# Fitting a helical minibinder to integration host factor

How does a small protein grip a surface that combines exposed hydrocarbon with abundant positive charge? The site considered here, on integration host factor from Collinsella, sets nonpolar side chains among arginines and lysines, so a binder has to deal with both shape and electrostatics.

Target sequence: MSDSANKLPALTDEQRRANLEKATAVRKERKALLDLVRQGSVTFEQASADPKYWRIPVVRLLIAVPGVGKTKATQLMAQAGIAPNRRVKGLGRRQRDYIIAHLPGFKD

Starting binder, 78 residues: NRQQEIREKEQRLRQFMQQIKQQLQQNGVPFDEEIQEIFELFIEIFRAKAERTGNVQQTFQEHIQSLEEFYQEKLQEQ

Modelled complex:
């Protein structure tokens, strides 16, 4: 643990301020995208195919799906073998199919 | 005993998360509510997978690697 911390890069004060502004904008954009999923306007399947969602962590997208809370989302991640940092773009087809099959309202 | 091992590894994950938090802040990457929420979700996924598989040590190592990757990804997003 400590060895990993010793290799981290340093930034200038100007870079730190710019990073804060960028992170705030990204957070706002992602909240708006996830709100569409919460409203039911965008399904998980639709979001997974949309490049606007690709940088969002899979677990955050799952929690936004109606009927899927934190507990169900984390259990799905564990059951499907999805790394906890996985973003939507990196989701494999079998993992996506597993999720879709276990979402509320799924039909054969 | 398994529950004790899970709790021990969870504590170590949280210690590593604190190091990452510190380093992100020092590098000007804000440690905001979103990152805090993701860290708590990482812990819950760890617990779920460790309980499901019974392989607590392997799950722990996988999550350490995932946290290192998360840190590097956050630095690259700047």
């Amino acid at each position: 643990m400590s060895d990993s911390a010793n290799k981290l890069p340093a930034l200038t004060d100007e870079q730190r301020r710019a990073n804060l502004e960028k992170a705030t904008a990204v957070r706002k954009e992602r909240k708006a995208l996830l709100d569409l999923v919460r409203q039911g306007s965008v399904t998980f399947e639709q979001a997974s195919a949309d490049p606007k969602y690709w940088r969002i962590p899979v677990v955050r997208l799952l929690i936004a799906v109606p009927g899927v809370g934190k507990t169900k989302a984390t259990q799905l991640m564990a059951q499907a073998g999805i790394a906890p940092n996985r973003r939507v773009k990196g989701l494999g087809r079998r993992q996506r199919d597993y999720i879709i099959a276990h979402l509320p309202g799924f039909k054969d | 005993n398994r529950q004790q091992e899970i709790r021990e590894k969870e504590q170590r994950l949280r210690q590593f998360m604190q190091q990452i938090k510190q380093q992100l802040q020092q590098n000007g990457v804000p440690f905001d509510e979103e990152i805090q929420e993701i860290f708590e979700l990482f812990i819950e996924i760890f617990r779920a997978k460790a309980e499901r598989t019974g392989n607590v040590q392997q799950t722990f190592q996988e999550h350490i690697q995932s946290l290192e990757e998360f840190y590097q990804e956050k630095l690259q997003e700047q």

The binder meets the target mainly through helices 2 and 3. Each design mutates the parent sequence, meaning the best binder so far, and is compared with it. All structures and outcomes here are computed predictions, not laboratory measurements.

## 1. Q19S

With Q19S, the binder is predicted to hold the target more firmly. Position 19 lies in helix 1, where neither glutamine nor the smaller serine makes a steady target contact, so the interface does not explain the gain. Q19S is carried forward into the parent sequence.

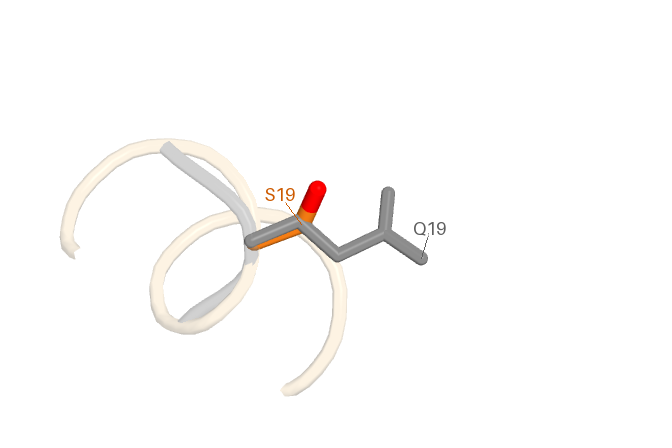
Q19S with the old binder laid onto the new pose, the old side chain gray and the new one orange; target residues, blue in these close-ups, are too distant to be drawn. Throughout, dashed lines are the polar contacts of just the one model drawn; the description keeps to bonds found in a majority of the models.

## 2. I38V

The I38V variant is a much weaker predicted binder than the parent sequence. In helix 2, isoleucine rests against target P57 and R60, whereas valine, one carbon shorter, reaches only R60. Binder E44 also loses touch with target K70, and new contacts from binder E34 and S66 do not compensate. Position 38 probably needs enough length to cover the proline.

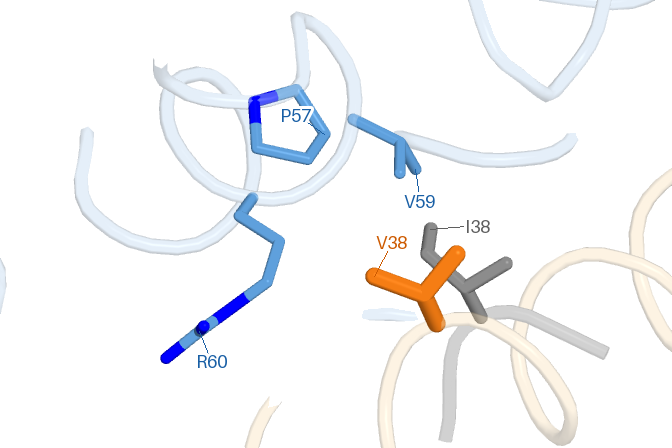
I38V beside target P57, V59 and R60.

## 3. D32S/K49E/R52K/E73V

For D32S/K49E/R52K/E73V, predicted affinity is lower, and the binder adopts a different pose. Loop residue 32 and helix 3 residue 73 give up salt bridges to target R27 and R87, respectively. In helix 2, position 52 leaves target Q79, while position 49 trades contact with target A78 for a salt bridge to target K22. The lost charge pairing may outweigh the new, but no single mutation can be blamed.

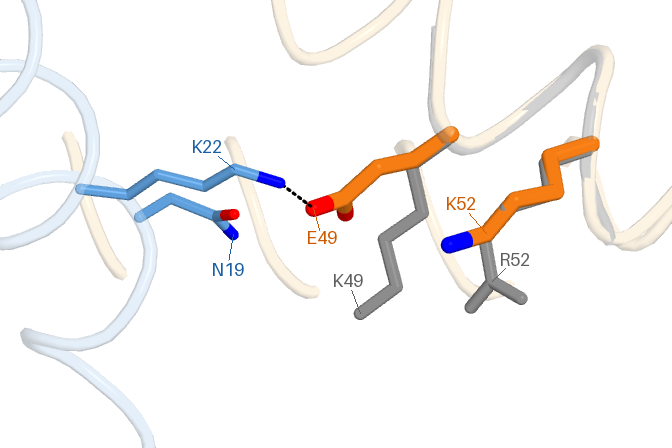
K49E and R52K near target N19 and K22, with the old binder laid onto the new pose.

## 4. E34D/I45V/E73A/K74M

The binder bearing E34D/I45V/E73A/K74M is expected to engage the target far less tightly, and the model finds no convincing placement for it. In the parent sequence, E34 and E73 pair with target R30 and R87, and I45 nestles among target V59, T74, M77 and P84. Shortening all three could undermine charge pairing and packing together. Any benefit from removing the charge of K74, near target R87, is hidden.

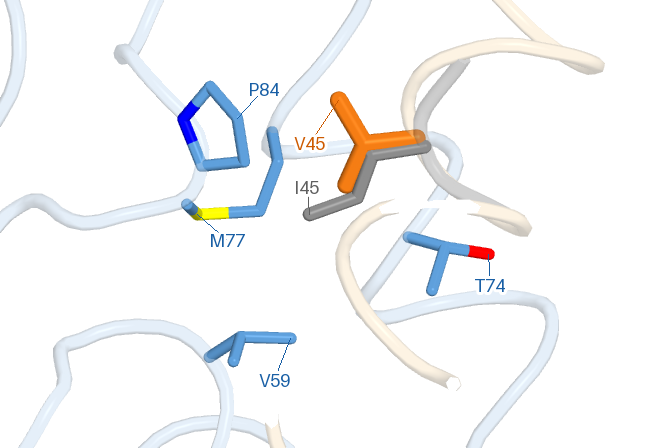
I45V with target V59, T74, M77 and P84, the variant laid onto the earlier design's pose.

## 5. H63V

After H63V, predicted binding worsens sharply, leaving no reliable pose. The helix 3 histidine lies against target P84. Flat rings pack well on proline, and the short, branched valine probably cannot supply the same surface.

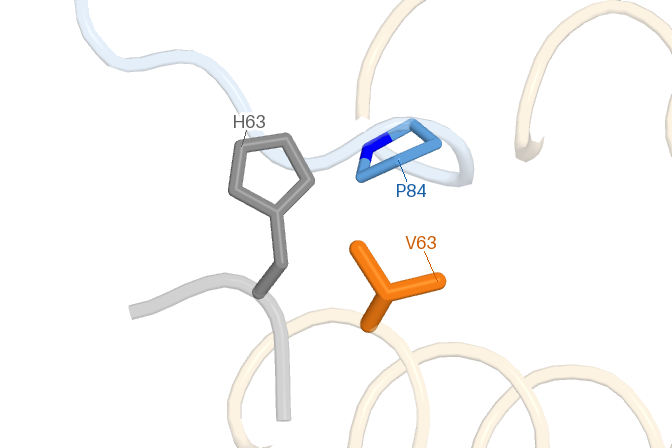
H63V beside target P84.

## 6. I45W

With I45W, the modelled hold on the target is far weaker, and the binder's placement becomes uncertain. Isoleucine fits between target V59, T74, M77 and P84. Tryptophan is also hydrophobic, but its rigid double ring is probably too large for that space.

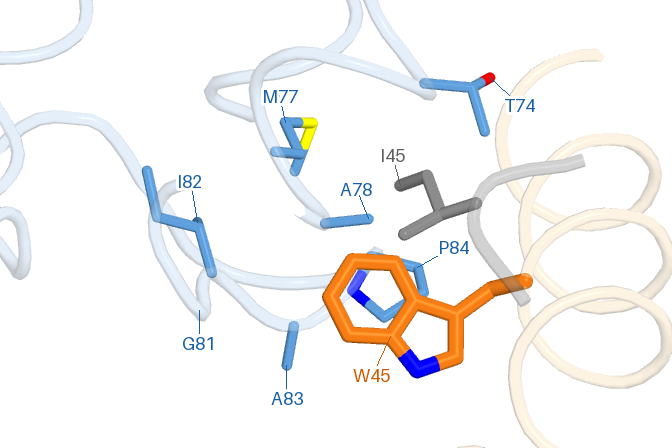
I45W among target T74, M77, A78, G81, I82, A83 and P84.

## 7. D32E/I45V/A48M/S66L

The D32E/I45V/A48M/S66L variant is a much weaker predicted binder, with no dependable pose. D32E lengthens the acid that pairs with target R27, and I45V trims a well-packed side chain. Methionine adds bulk where A48 only grazes target T74, Q75 and A78, while leucine cannot make the hydrogen bond from S66 to target N85. Both underfilling and crowding are plausible, and their effects cannot be separated.

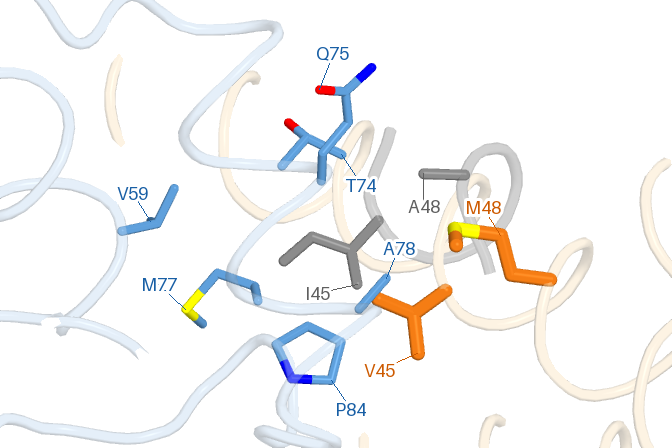
I45V and A48M with target V59, T74, Q75, M77, A78 and P84.

## 8. P30E

Predicted affinity for P30E is far lower. Neither side chain at this loop position contacts the target steadily, yet the hydrogen bond from binder S66 to target N85 disappears. Direct contacts explain little here. Proline restricts the backbone and may help hold the loop in a useful shape.

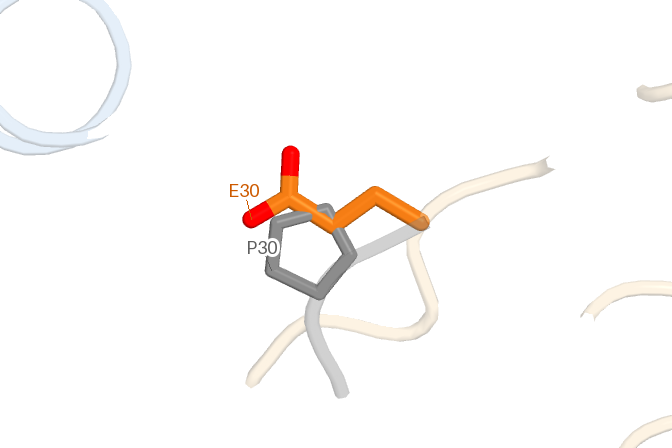
P30E, with no target residue close enough to be drawn.

## 9. K74E

The binder bearing K74E is predicted to engage the target about as tightly as the parent sequence, which stays unchanged. In helix 3, a lysine near the like charge of target R87 becomes a glutamate that bridges to target R27 and R87.

Other contacts rearrange. Binder P30 gains contact with target R27, and E34 replaces E37 in the salt bridge to target R60, but I38 and E44 lose their packing against target P57 and K70. The gains and losses may cancel, so attractive new salt bridges do not guarantee a better interface.

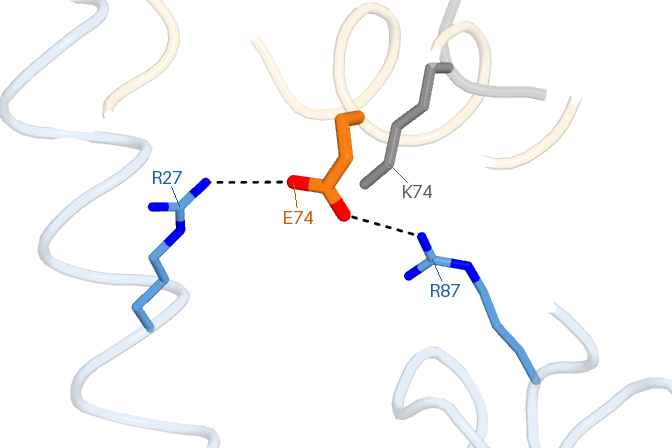
K74E with target R27 and R87.

## 10. E73H

Following E73H, computed binding worsens greatly, and the pose changes. Glutamate forms a salt bridge with target R87, whereas histidine finds no steady partner. A mostly neutral ring may suit this spot poorly in both shape and polar chemistry.

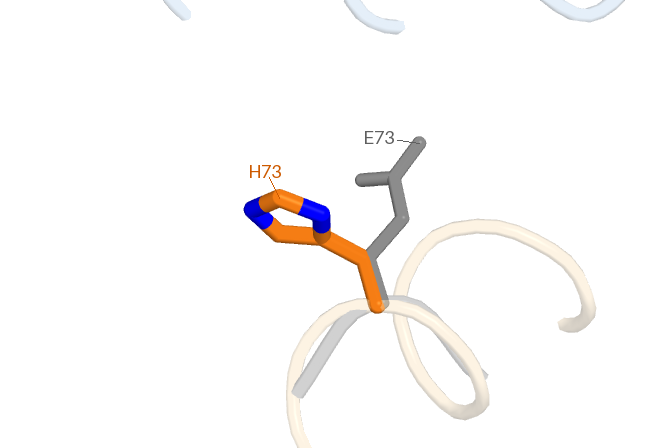
E73H with the old binder laid onto the new pose and no target residue near enough to be drawn.

## 11. E73Y

With E73Y, the binder is predicted to hold the target much less firmly. Tyrosine also loses the link to target R87 without replacing it. The pose shifts, pulling binder I38 off target P57 and R60, and binder L41 off target I63. A ring at this helix 3 position thus appears to unsettle packing in helix 2 as well.

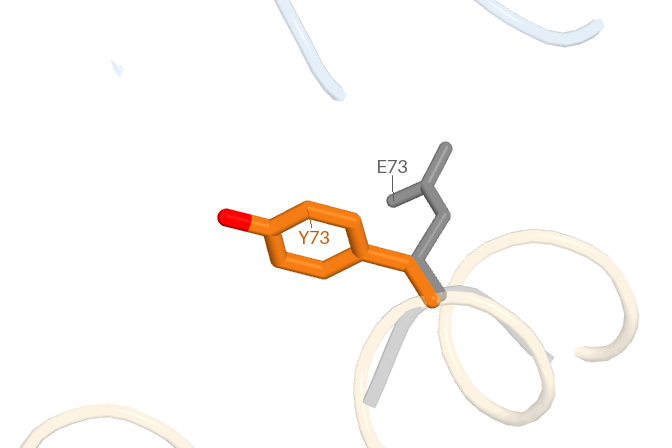
E73Y with the old binder laid onto the new pose and no target residue within drawing range.

## 12. E44V/I45Y/R52L/E69Y

The E44V/I45Y/R52L/E69Y variant is a far weaker predicted binder and cannot be placed with confidence. In the parent sequence, E44 lies against target K70 and T74, R52 meets target Q79, and E69 hydrogen-bonds to target N85. Given the I45W result, a large ring at position 45 is a reasonable suspect, although any of the mutations could contribute.

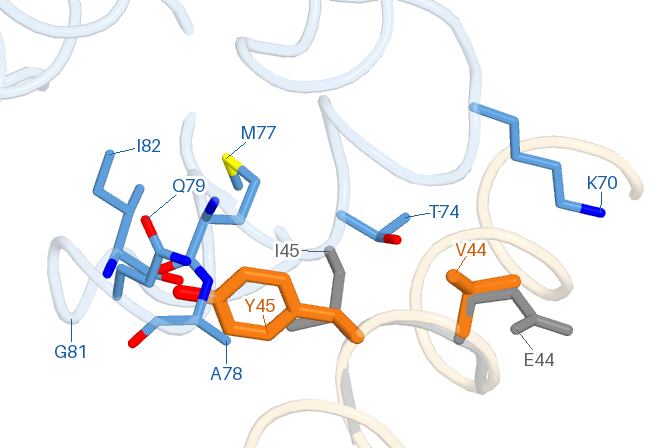
I45Y and E44V with target K70, T74, M77, A78, Q79, G81 and I82, the variant laid onto the earlier design's pose.

## 13. K74R

For K74R, predicted affinity is much lower. The positive charge remains, now close to target R30 instead of R87. Binder D32 loses its salt bridge to target R27, although binder E34 and E77 gain bridges to target R60 and R55. The bulkier cation may be harder to accommodate among the target's arginines.

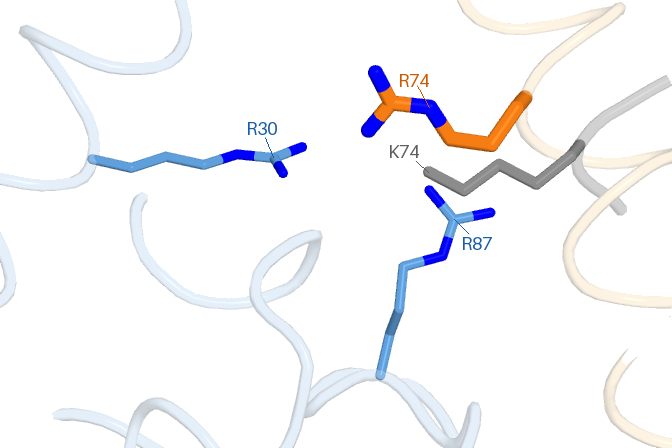
K74R near target R30 and R87.

## 14. I38M/R52L/S66A/K74I

The binder bearing I38M/R52L/S66A/K74I is predicted to engage the target far more tightly. Long, flexible M38 keeps the contacts with target P57 and R60 and also reaches V59. L52 still meets target Q79, now without a positive charge. A66 stays against target P84 but gives up the hydrogen bond to N85.

I74 makes no steady contact, though it removes a positive charge near target R87. Binder E34 and E77 gain salt bridges to target R60 and R30. Fuller packing and less repulsion could explain the gain, but the credit belongs to the set. All four mutations join Q19S in the parent sequence.

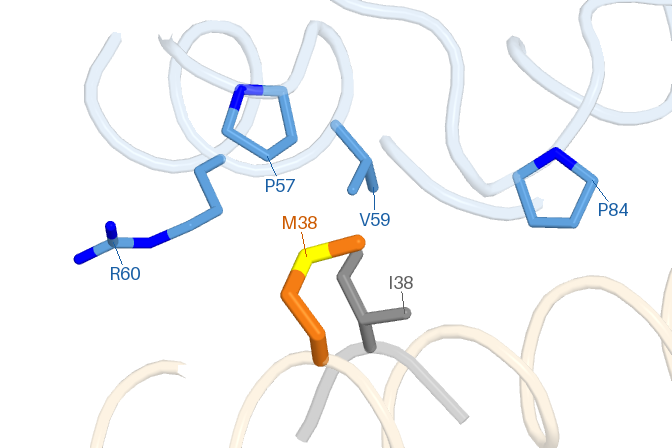
I38M with target P57, V59, R60 and P84.

## 15. E73Q

After E73Q, predicted binding holds about level, and the parent sequence is retained. Glutamine loses the salt bridge to target R87 and the hydrogen bond to N85, but still lies against R87. In this background, the charge appears dispensable. Glutamate-like shape and polarity may be what histidine and tyrosine lacked, though those were tried in an earlier parent sequence.

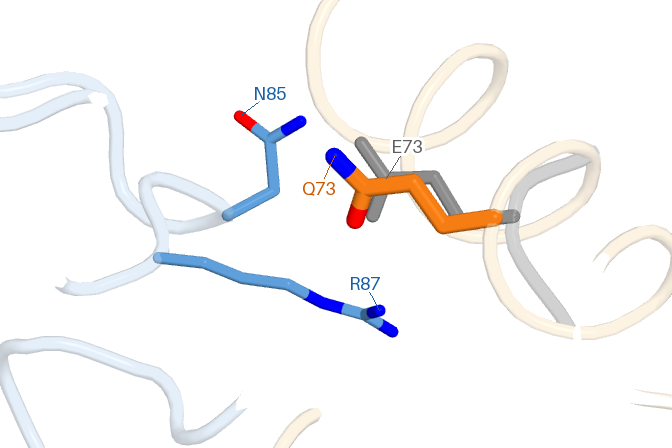
E73Q with target N85 and R87.

## 16. L41Y

With L41Y, the modelled grip is about as firm as before. Tyrosine covers the same target residues as the helix 2 leucine: V59, I63 and K70. Meanwhile, binder P30, E34 and I45 lose contacts with target A23, R30 and V59, respectively. There seems to be room for a ring but no net benefit, and leucine stays.

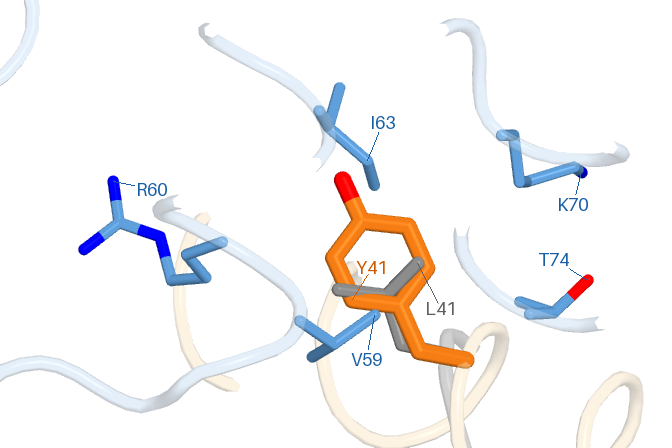
L41Y with target V59, R60, I63, K70 and T74.

## 17. P30E/M38Y/A66S/E77Q

The P30E/M38Y/A66S/E77Q variant is a weaker predicted binder, with a shifted pose. In this parent sequence, P30 rests against target N19, L20 and A23, contacts that glutamate loses. Y38 keeps target P57 and V59 but misses R60. Q77 loses the salt bridges to target R30 and R87 and a backbone hydrogen bond to target K22.

Binder E34 also loses its salt bridges, though it gains a backbone hydrogen bond to target R60. S66 restores the hydrogen bond to target N85, apparently too little to offset the combined losses.

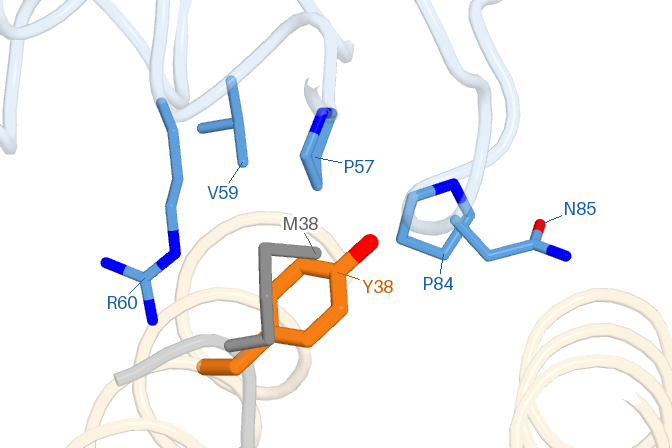
M38Y with target P57, V59, R60, P84 and N85.

## 18. M38V/F42L/A66R/F70Q

For M38V/F42L/A66R/F70Q, predicted affinity is far lower, and no trustworthy pose emerges. Valine shortens position 38, a residue choice already unfavorable in design 2. F42L and F70Q remove rings that lie against the target's P84–N85 loop, and A66R puts a long cation beside target P84. Together they probably disrupt packing on both helices.

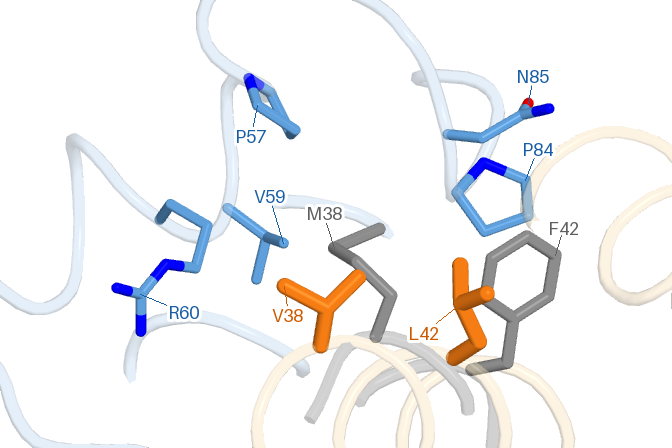
M38V and F42L with target P57, V59, R60, P84 and N85.

## What this target wants from a binder

The best binder overall is design 14, which carries Q19S/I38M/R52L/S66A/K74I. It has a confidently modelled interface and is predicted to bind far more strongly than the starting sequence.

Final sequence: NRQQEIREKEQRLRQFMQSIKQQLQQNGVPFDEEIQEMFELFIEIFRAKAELTGNVQQTFQEHIQALEEFYQEILQEQ

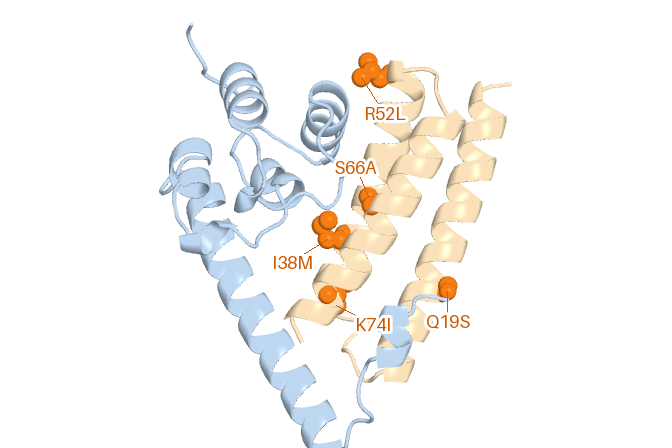
The final complex, with the target pale blue, the binder pale orange and side chains that differ from the start as orange spheres.

The predictions favor well-fitted nonpolar side chains along helix 2. Position 38 needs reach toward target P57, V59 and R60, which methionine supplies in the best combination. Position 41 accepts leucine or tyrosine, while position 45 is best left as isoleucine among target V59, T74, M77 and P84. The best design covers the target's P84–N85 loop with F42, H63, A66 and F70, of which only H63 was tested alone. It also retains P30 in its own loop.

Around this packing, the models favor glutamates at binder positions 34 and 77, facing target R30, R60 and R87, although neither was mutated alone. Position 73 takes glutamate or, in the final background, glutamine. Position 74 tolerates glutamate and is an uncharged isoleucine in the best design.

The predictions argue against valine at 38 or 63, large rings at 45, histidine or tyrosine at 73, glutamate at 30, and arginine at 74, beside the target's own arginines.